Side-chain changes in a minibinder against bacterial adenylate kinase

The target is a bacterial adenylate kinase, the enzyme that interconverts ATP plus AMP and two molecules of ADP.

Target sequence: MRIVLLGPPGAGKGTQAQKLAEKLGIPQISTGDLFRYNISNGTELGLEAKKYLDAGDLVPATLTNALVDDRLDDEDAAAGFILDGYPRSVEQAKALDEMLKKRDLSLDAVLEFRVPEEELVSRLKGRGRDDDTEDVIRNRFRVYRDETAPLLDYYSADLKTVDAVGELDEVFARALKALGR

The site spans a helical stretch from G32 to S40, a helix end and loop from K50 to V59, the loop residue R88, and a helix from N139 to E147. It mixes nonpolar side chains, such as F35, I39, L53 and L58, with charged groups and exposed backbone.

Starting binder: QLPPPGGKLTRRERRRLEALWLSVLGEFFEVYDEFEQQMNGSGDGATRAQIRANYDPKRADYQARLSKIETLLAQ

The two are predicted to dock like this:
């Protein structure tokens, strides 16, 4: 099974990805793990990524695409995978489609872990920080939604939405059900 | 806790340092991930400057912590 996970920071997406990977017997592939592996092993892609990170710059999408492409060739990913943190744009989603197409593969699902904006706003407002106004918090979520909205549209045929509010095991059970499991 | 500098690492100490290194690097990439989202979603130069001003000290802290662990692992 080949899955893409989507969701805002703090939705528990990474933890759910790990639980799904263990249950399904397939690897979780996160961009953080790809950067860590390549940097620690001194691969050409890792050294290139490190130059951007050390300079305080964004890593280019083409470099992230190459890291994912390399990872998809690993033996443990042959039967499936869970992508976490990639793709983040329609451009990257199209690159992923080409990577899968050249291997005669396709995605099985796109899971979106959803937390209502008002719940996240109320959590942050309750911290007592004067510089965390509701307007600032809502603008940060508008920025997140604007980044993600084209991607959700791109994946609309494969999209499965998971309510990420509740206990870890309740959310996990919803995610499995969304996958038909 | 970090082992004393200059000594040879036991197998247990090496595993602990490697686990710590992975943990710190994981924390860094959560911070980087937020930075990337904020920068990609912001076109205003003043807003982007503030995002970078918040990120740069965090990046420097993580780089210093990672460098210290990497130096110990290289012994």
């Amino acid at each position: 099974m080949r899955i893409v996970l989507l969701g805002p920071p703090g939705a528990g997406k990474g933890t759910q990805a790990q639980k799904l990977a263990e249950k399904l017997g397939i690897p979780q592939i996160s961009t953080g793990d790809l950067f860590r592996y390549n940097i620690s092993n001194g691969t050409e892609l890792g050294l290139e990524a490190k130059k951007y990170l050390d300079a305080g710059d964004l890593v280019p999408a083409t470099l992230t695409n190459a890291l994912v492409d390399d990872r998809l060739d690993d033996e443990d990913a042959a039967a499936g995978f869970i992508l976490d943190g990639y793709p983040r744009s329609v451009e990257q989603a199209k690159a992923l489609d080409e990577m899968l197409k050249k291997r005669d593969l396709s995605l099985d699902a796109v899971l979106e872990f959803r937390v209502p904006e008002e719940e996240l706003v109320s959590r942050l407002k309750g911290r007592g920080r004067d510089d965390d106004t509701e307007d600032v918090i809502r603008n940060r979520f508008r920025v997140y939604r604007d980044e993600t909205a084209p991607l959700l549209d791109y994946y609309s045929a494969d999209l499965k939405t998971v309510d990420a509010v509740g206990e870890l095991d309740e959310v996990f059970a919803r995610a499995l059900k969304a996958l038909g499991r | 806790q970090l082992p004393p500098p200059g000594g040879k690492l036991t197998r247990r100490e090496r595993r602990r340092l490697e686990a710590l290194w992975l943990s710190v690097l994981g924390e860094f990439f959560e911070v980087y991930d937020e930075f990337e989202q904020q920068m990609n979603g912001s076109g205003d130069g003043a807003t982007r400057a503030q995002i970078r001003a918040n990120y740069d000290p965090k990046r420097a802290d993580y780089q210093a912590r990672l460098s210290k662990i990497e130096t110990l692992l290289a012994q």

This 75-residue minibinder meets the site mainly through its first helix, while its second helix reaches target D54 and G56. All structures and effects on binding described here are computational predictions rather than measurements. Each candidate is built on the current lead, the best design up to that point, and compared with it.

The first candidate carries Y55L in the second helix, where the tyrosine only grazes target G56. The predicted outcome for binding is a decline. The leucine makes no steady contact, and binder R59 and Q63 lose their hydrogen bonds to target D54, with Q63 turning to the backbone of target L53. The tyrosine may help position these neighbours, and it is retained.

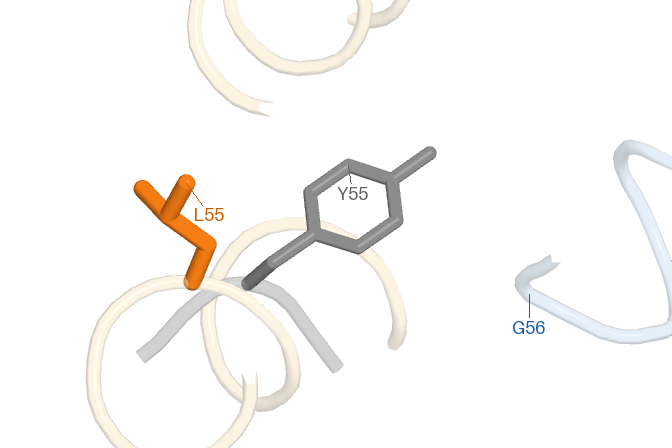
Y55L is shown near target G56, with the old side chain in gray, the new one in orange and the target in blue. Dashes in these pictures mark polar contacts in a single prediction; some don't hold up in repeat predictions, and the text doesn't count them.

R59K replaces a second-helix arginine that hydrogen bonds to the backbone of target D54 and rests against G56. Compared with the current lead, this candidate shows a predicted loss of affinity and is set aside. The lysine only brushes target L53 through G56. Positive charge alone appears insufficient, perhaps because lysine lacks the reach and flat, hydrogen-bonding end of arginine.

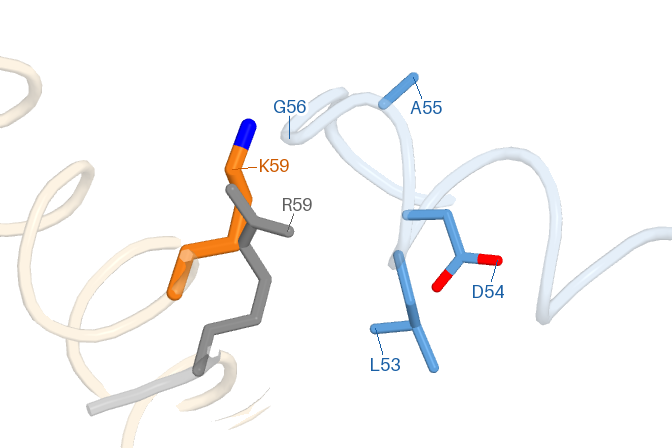
R59K is shown with target L53, D54, A55 and G56.

Q37S shortens a first-helix residue that lies against target R88. The change increases predicted affinity, and this candidate becomes the current lead. The serine hydrogen bonds to target E147, suggesting that a short hydroxyl side chain is well placed to meet that carboxylate.

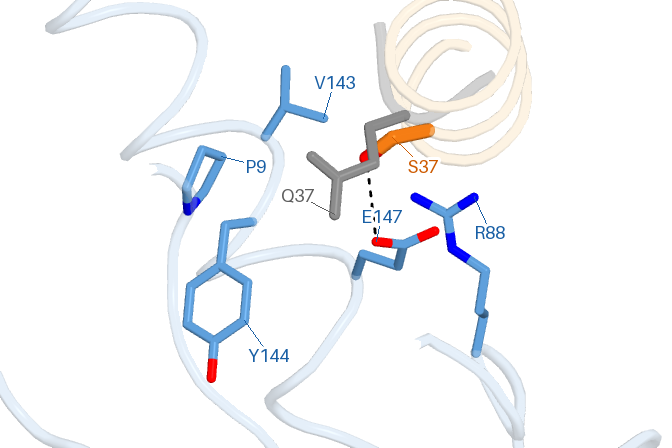
Q37S is shown with target R88, V143, Y144 and E147.

F28V removes a first-helix ring that sits against target L53. In the model, the mutant looks like a wash, and F28 stays. The valine hardly reaches L53. Elsewhere, binder L25 takes over from W21 against target I39, binder N40 gains a hydrogen bond to target E147, and binder Q63 loses one to target D54. These shifts may offset one another.

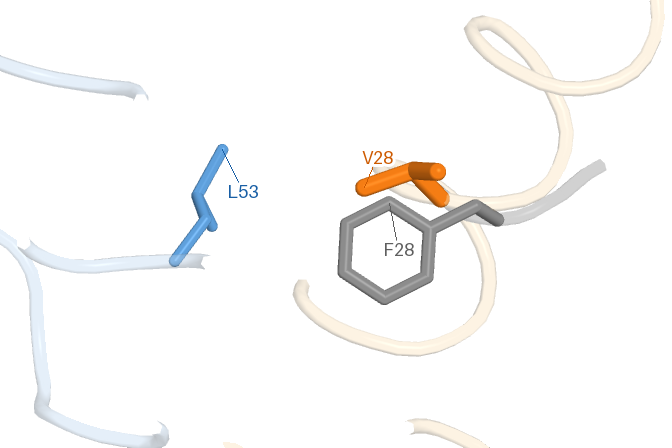
F28V is shown beside target L53.

E30R/Y32L alters two first-helix positions. Binder E30 grazes target R129, while Y32 nestles among target L53, L58 and V59 and hydrogen bonds to the V59 backbone. The computed outcome for binding is a steep decline, and the pair is dropped. No reliable bound arrangement emerges, so new contacts cannot be described. Loss of the tyrosine's ring and hydroxyl is a plausible cause, but the charge reversal near target R129 could also contribute.

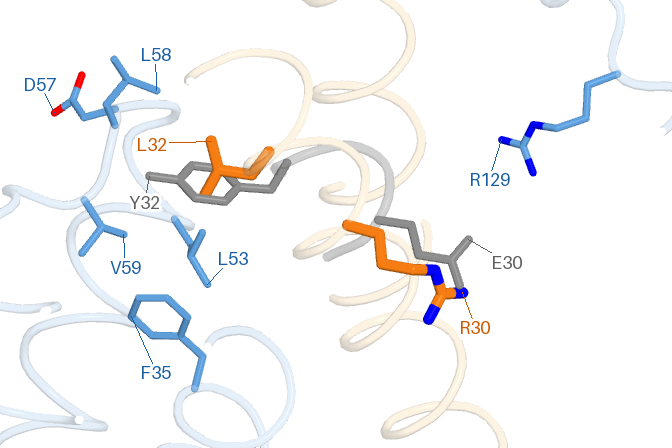
E30R/Y32L is shown with target F35, L53, L58, V59 and R129.

F29L changes a first-helix residue that contacts target G32, F35, R36, I39 and L53. Relative to the current lead, the candidate shows a gain in predicted affinity, and F29L is carried forward with Q37S. The leucine sits against target F35 and R36, and binder L25 now reaches target I39. A smaller nonpolar side chain may fit this patch more comfortably, even though it touches less of it.

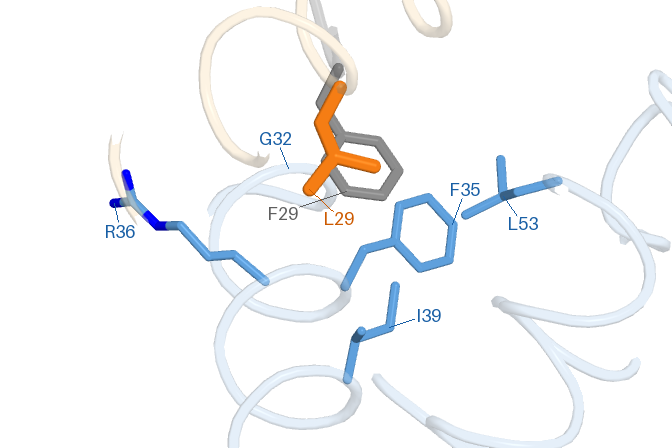
F29L is shown with target G32, F35, R36, I39 and L53.

L29K puts a charge in place of the leucine lying against target F35 and R36. The change sharply decreases modelled affinity and is rejected. The lysine still touches target F35 and hydrogen bonds to target T31, and binder S37 gains a bond to target R88. These bonds probably cannot repay the cost of placing a positive charge on a nonpolar patch beside an arginine.

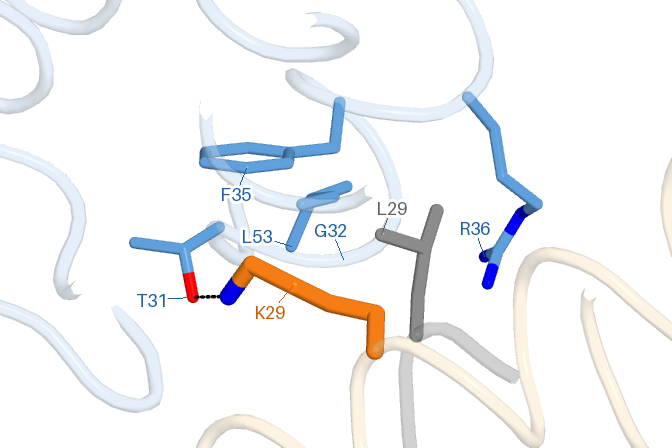
L29K is shown with target T31, G32, F35, R36 and L53.

R59Y/Q63Y replaces two second-helix residues that both hydrogen bond to target D54, with R59 also touching target G56. The prediction makes this mutant a step backward, and it is not kept. Binder Y59 preserves the backbone bond and lies along target D54 to G56, while Y63 contacts D54 without bonding to it. Binder E70 gains a salt bridge to target K50. The added bulk or the lost bonds at position 63 may outweigh that gain.

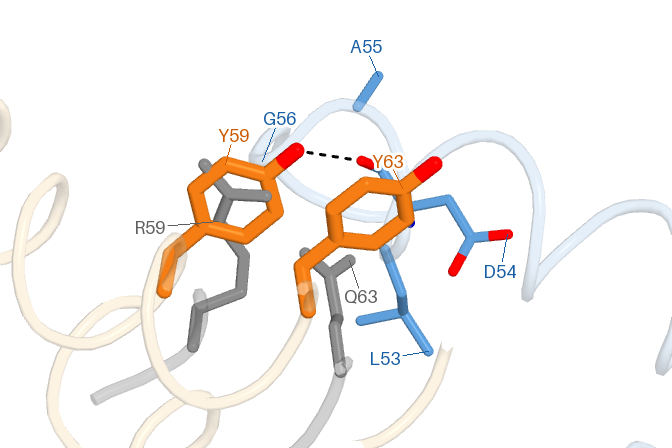
R59Y/Q63Y is shown with target L53, D54, A55 and G56.

S37R/S42I changes the serine bonded to target E147 and a loop serine that skims target V143. The expected outcome for binding is essentially no change, so the current lead stands. Binder R37 forms a salt bridge with target E147 and touches V143, but also presses close to the like charge of target R88. Attraction and repulsion may cancel. Binder I42 finds no lasting contact.

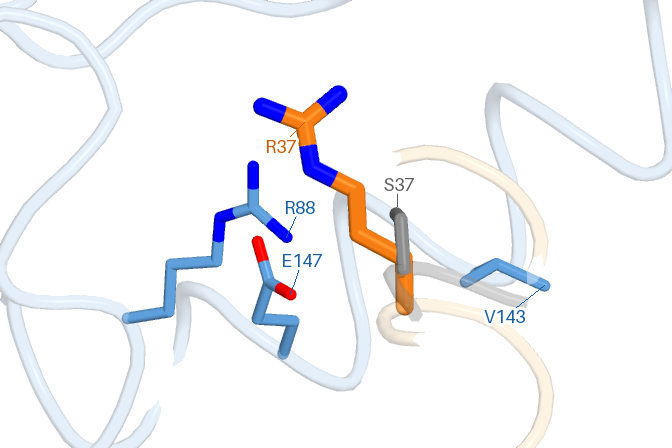
S37R is shown with target R88, V143 and E147.

L25M exchanges a first-helix leucine that rests on target R36 and I39. Against the current lead, the candidate shows about the same computed affinity and is not adopted. The methionine keeps only the R36 contact, while binder L22 gains a backbone hydrogen bond to that arginine. Either nonpolar side chain seems adequate here.

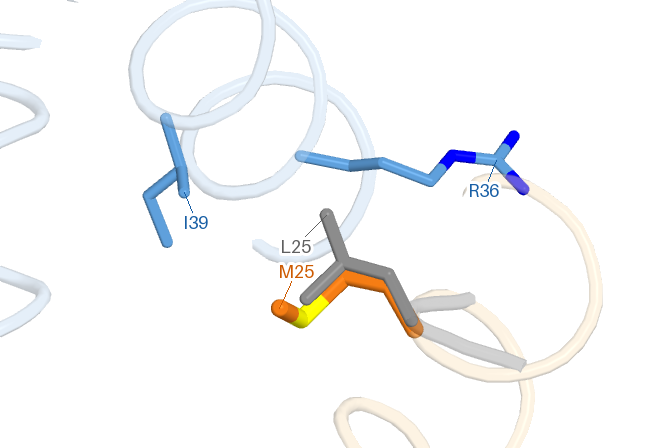
L25M is shown with target R36 and I39.

D33E/Q63V alters both helices. Binder D33 holds target R88 through a salt bridge and a backbone hydrogen bond, and Q63 bonds to the side chain and backbone of target D54. The pair does not appreciably alter predicted affinity and is left behind. Binder E33 keeps the backbone bond but trades the salt bridge for hydrogen bonds to target T31 and the G32 backbone. Binder V63 leans on target D54, R59 adds contact with target A55, and E70 pairs with target K50. Both changes may be neutral, or one may mask the other.

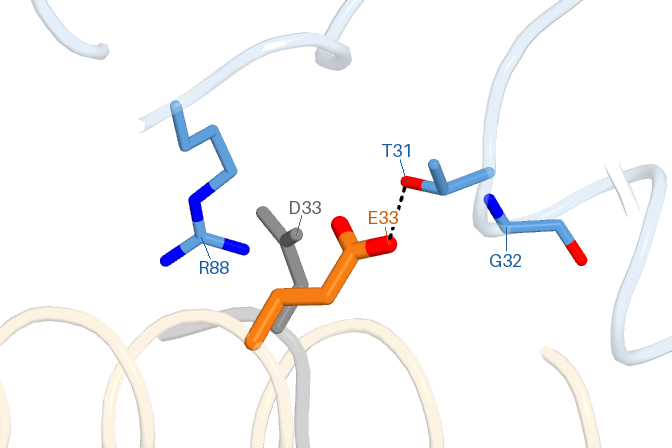
D33E is shown with target T31, G32 and R88.

L29F/Q63K restores the ring where leucine meets target F35 and R36, and replaces the glutamine bonded to target D54. As modelled, the mutant looks like a large step backward, and it is discarded. The phenylalanine regains its earlier contacts, while the lysine has no stable partner. The earlier comparison at position 29 suggests that the ring accounts for some of the loss, and the vanished D54 contact may add to it.

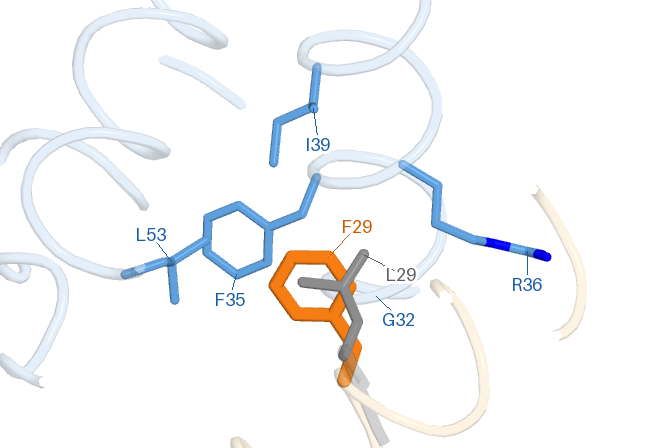
L29F is shown with target G32, F35, R36, I39 and L53.

L22V/L29G trims two first-helix leucines that touch target R36, with L29 also touching target F35. The predicted outcome for binding is a severe decline, and both leucines stay. Binder V22 maintains its contact, but G29 scarcely meets target G32, and binder Y32 picks up contact with target F35. Glycine probably leaves a gap and weakens the helix, although its effect is not separated from that of L22V.

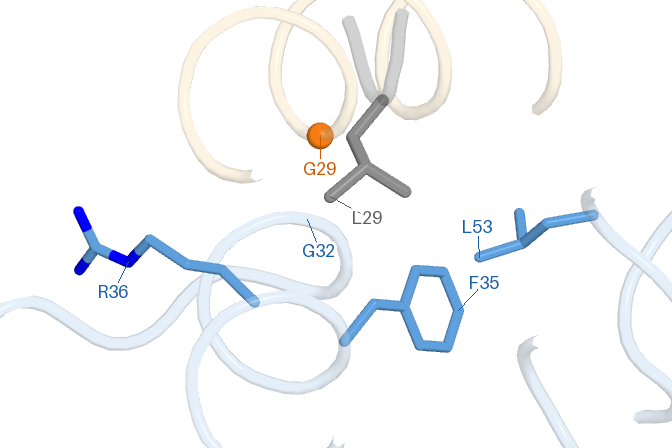
L29G is shown with target G32, F35, R36 and L53.

G41V/Q63V replaces a glycine at the end of the first helix, in faint contact with target R142 and V143, along with the glutamine bonded to target D54. Compared with the current lead, the candidate shows a gain in expected affinity, and both changes are carried forward. Binder V41 fits against target V143, D146 and E147, and V63 against target D54. Binder E36 and S37 add contacts with target R88, as R59 does with target A55. Since Q63V brings no net gain alongside D33E, the new packing at position 41 is a plausible explanation, but neither valine is tested alone.

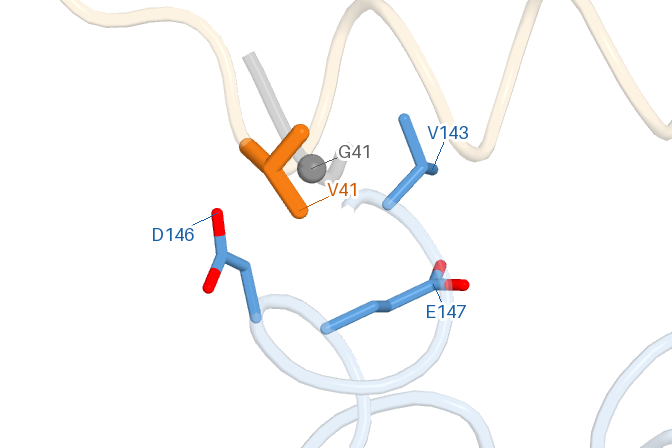
G41V is shown with target V143, D146 and E147.

V31L/D33N changes a first-helix valine with no steady target contact and the aspartate paired with target R88. Together they leave computed affinity about where it was, and neither is kept. Binder L31 remains off the interface, while N33 keeps the backbone bond and replaces the salt bridge with a hydrogen bond. Binder E70 also loses its bridge to target K50. Neither ion pair appears essential.

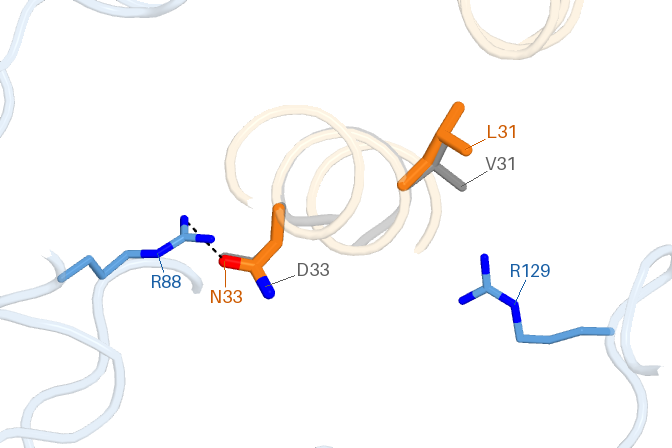
V31L/D33N is shown with target R88 and R129.

V31S/R59Y alters the same valine and the arginine that bonds to the backbone of target D54 and lies over A55 and G56. By prediction, this mutant looks like a setback, and the current lead is unchanged. Binder S31 makes no steady contact, and Y59 retains only target G56. A poorer fit at position 59 would agree with the other replacements there, though serine at position 31 could also destabilize the helix.

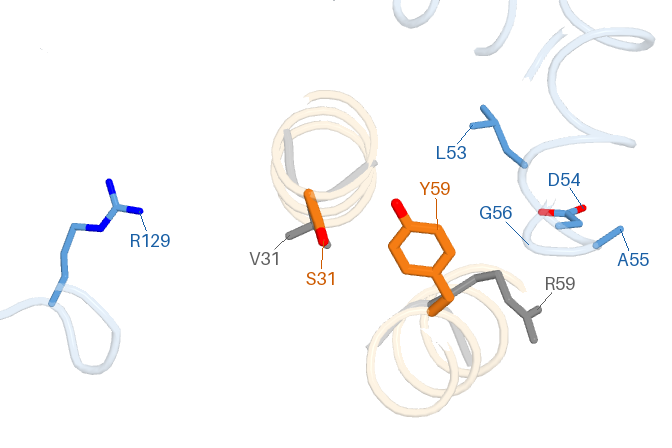
V31S/R59Y is shown with target L53, D54, A55, G56 and R129.

E34D shortens a first-helix glutamate that lies along target R140 and forms a salt bridge with it. The modelled outcome for binding is no clear change, so E34 stays. The aspartate keeps the salt bridge but loses the packing, which suggests that the packing contributes little.

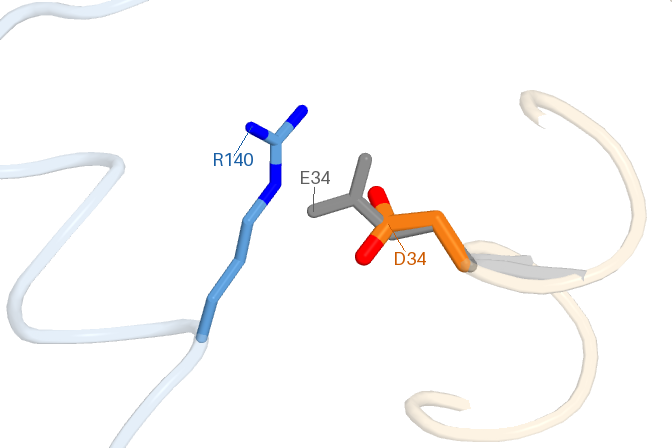
E34D is shown beside target R140.

The best design overall carries F29L/S37 in place of the original F29/Q37 together with the two valines, in full F29L/Q37S/G41V/Q63V. It is predicted to bind far better than the starting binder, and its interface is modelled with confidence.

Final sequence: QLPPPGGKLTRRERRRLEALWLSVLGEFLEVYDEFESQMNVSGDGATRAQIRANYDPKRADYVARLSKIETLLAQ

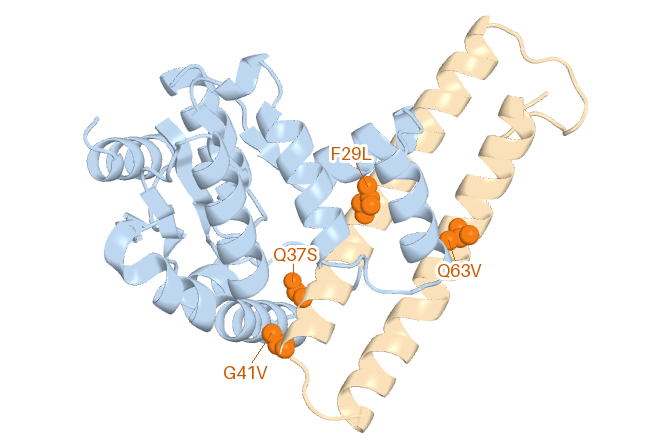
The final complex is shown with the target in pale blue, the binder in pale orange and the side chains that differ from the start as orange spheres.

For this target, the predictions favor a helical binder with a nonpolar face bordered by polar contacts. At binder position 29 they prefer leucine, against target F35, R36 and L53, over a larger ring and especially over lysine. They support keeping tyrosine at position 32 to cover target L53 and L58 and bond to the V59 backbone, although that evidence comes from a paired change. Binder W21, L22, L25, F28, F35 and M39 complete the face, with some latitude at positions 25 and 28.

Around that face, the predictions favor serine at binder position 37 between target R88 and E147, arginine at 59 against the target backbone from D54 to G56, and tyrosine at 55 nearby. Valines at 41 and 63 are favored as a pair. Acidic residues at 33, 34 and 36 meet target R88 and R140, with asparagine tolerated at 33 and aspartate at 34. The predictions argue against replacing binder R59 or Y55, and most strongly against designs that charge or empty position 29, combine a ring there with lysine at 63, or remove Y32 while reversing the charge at 30.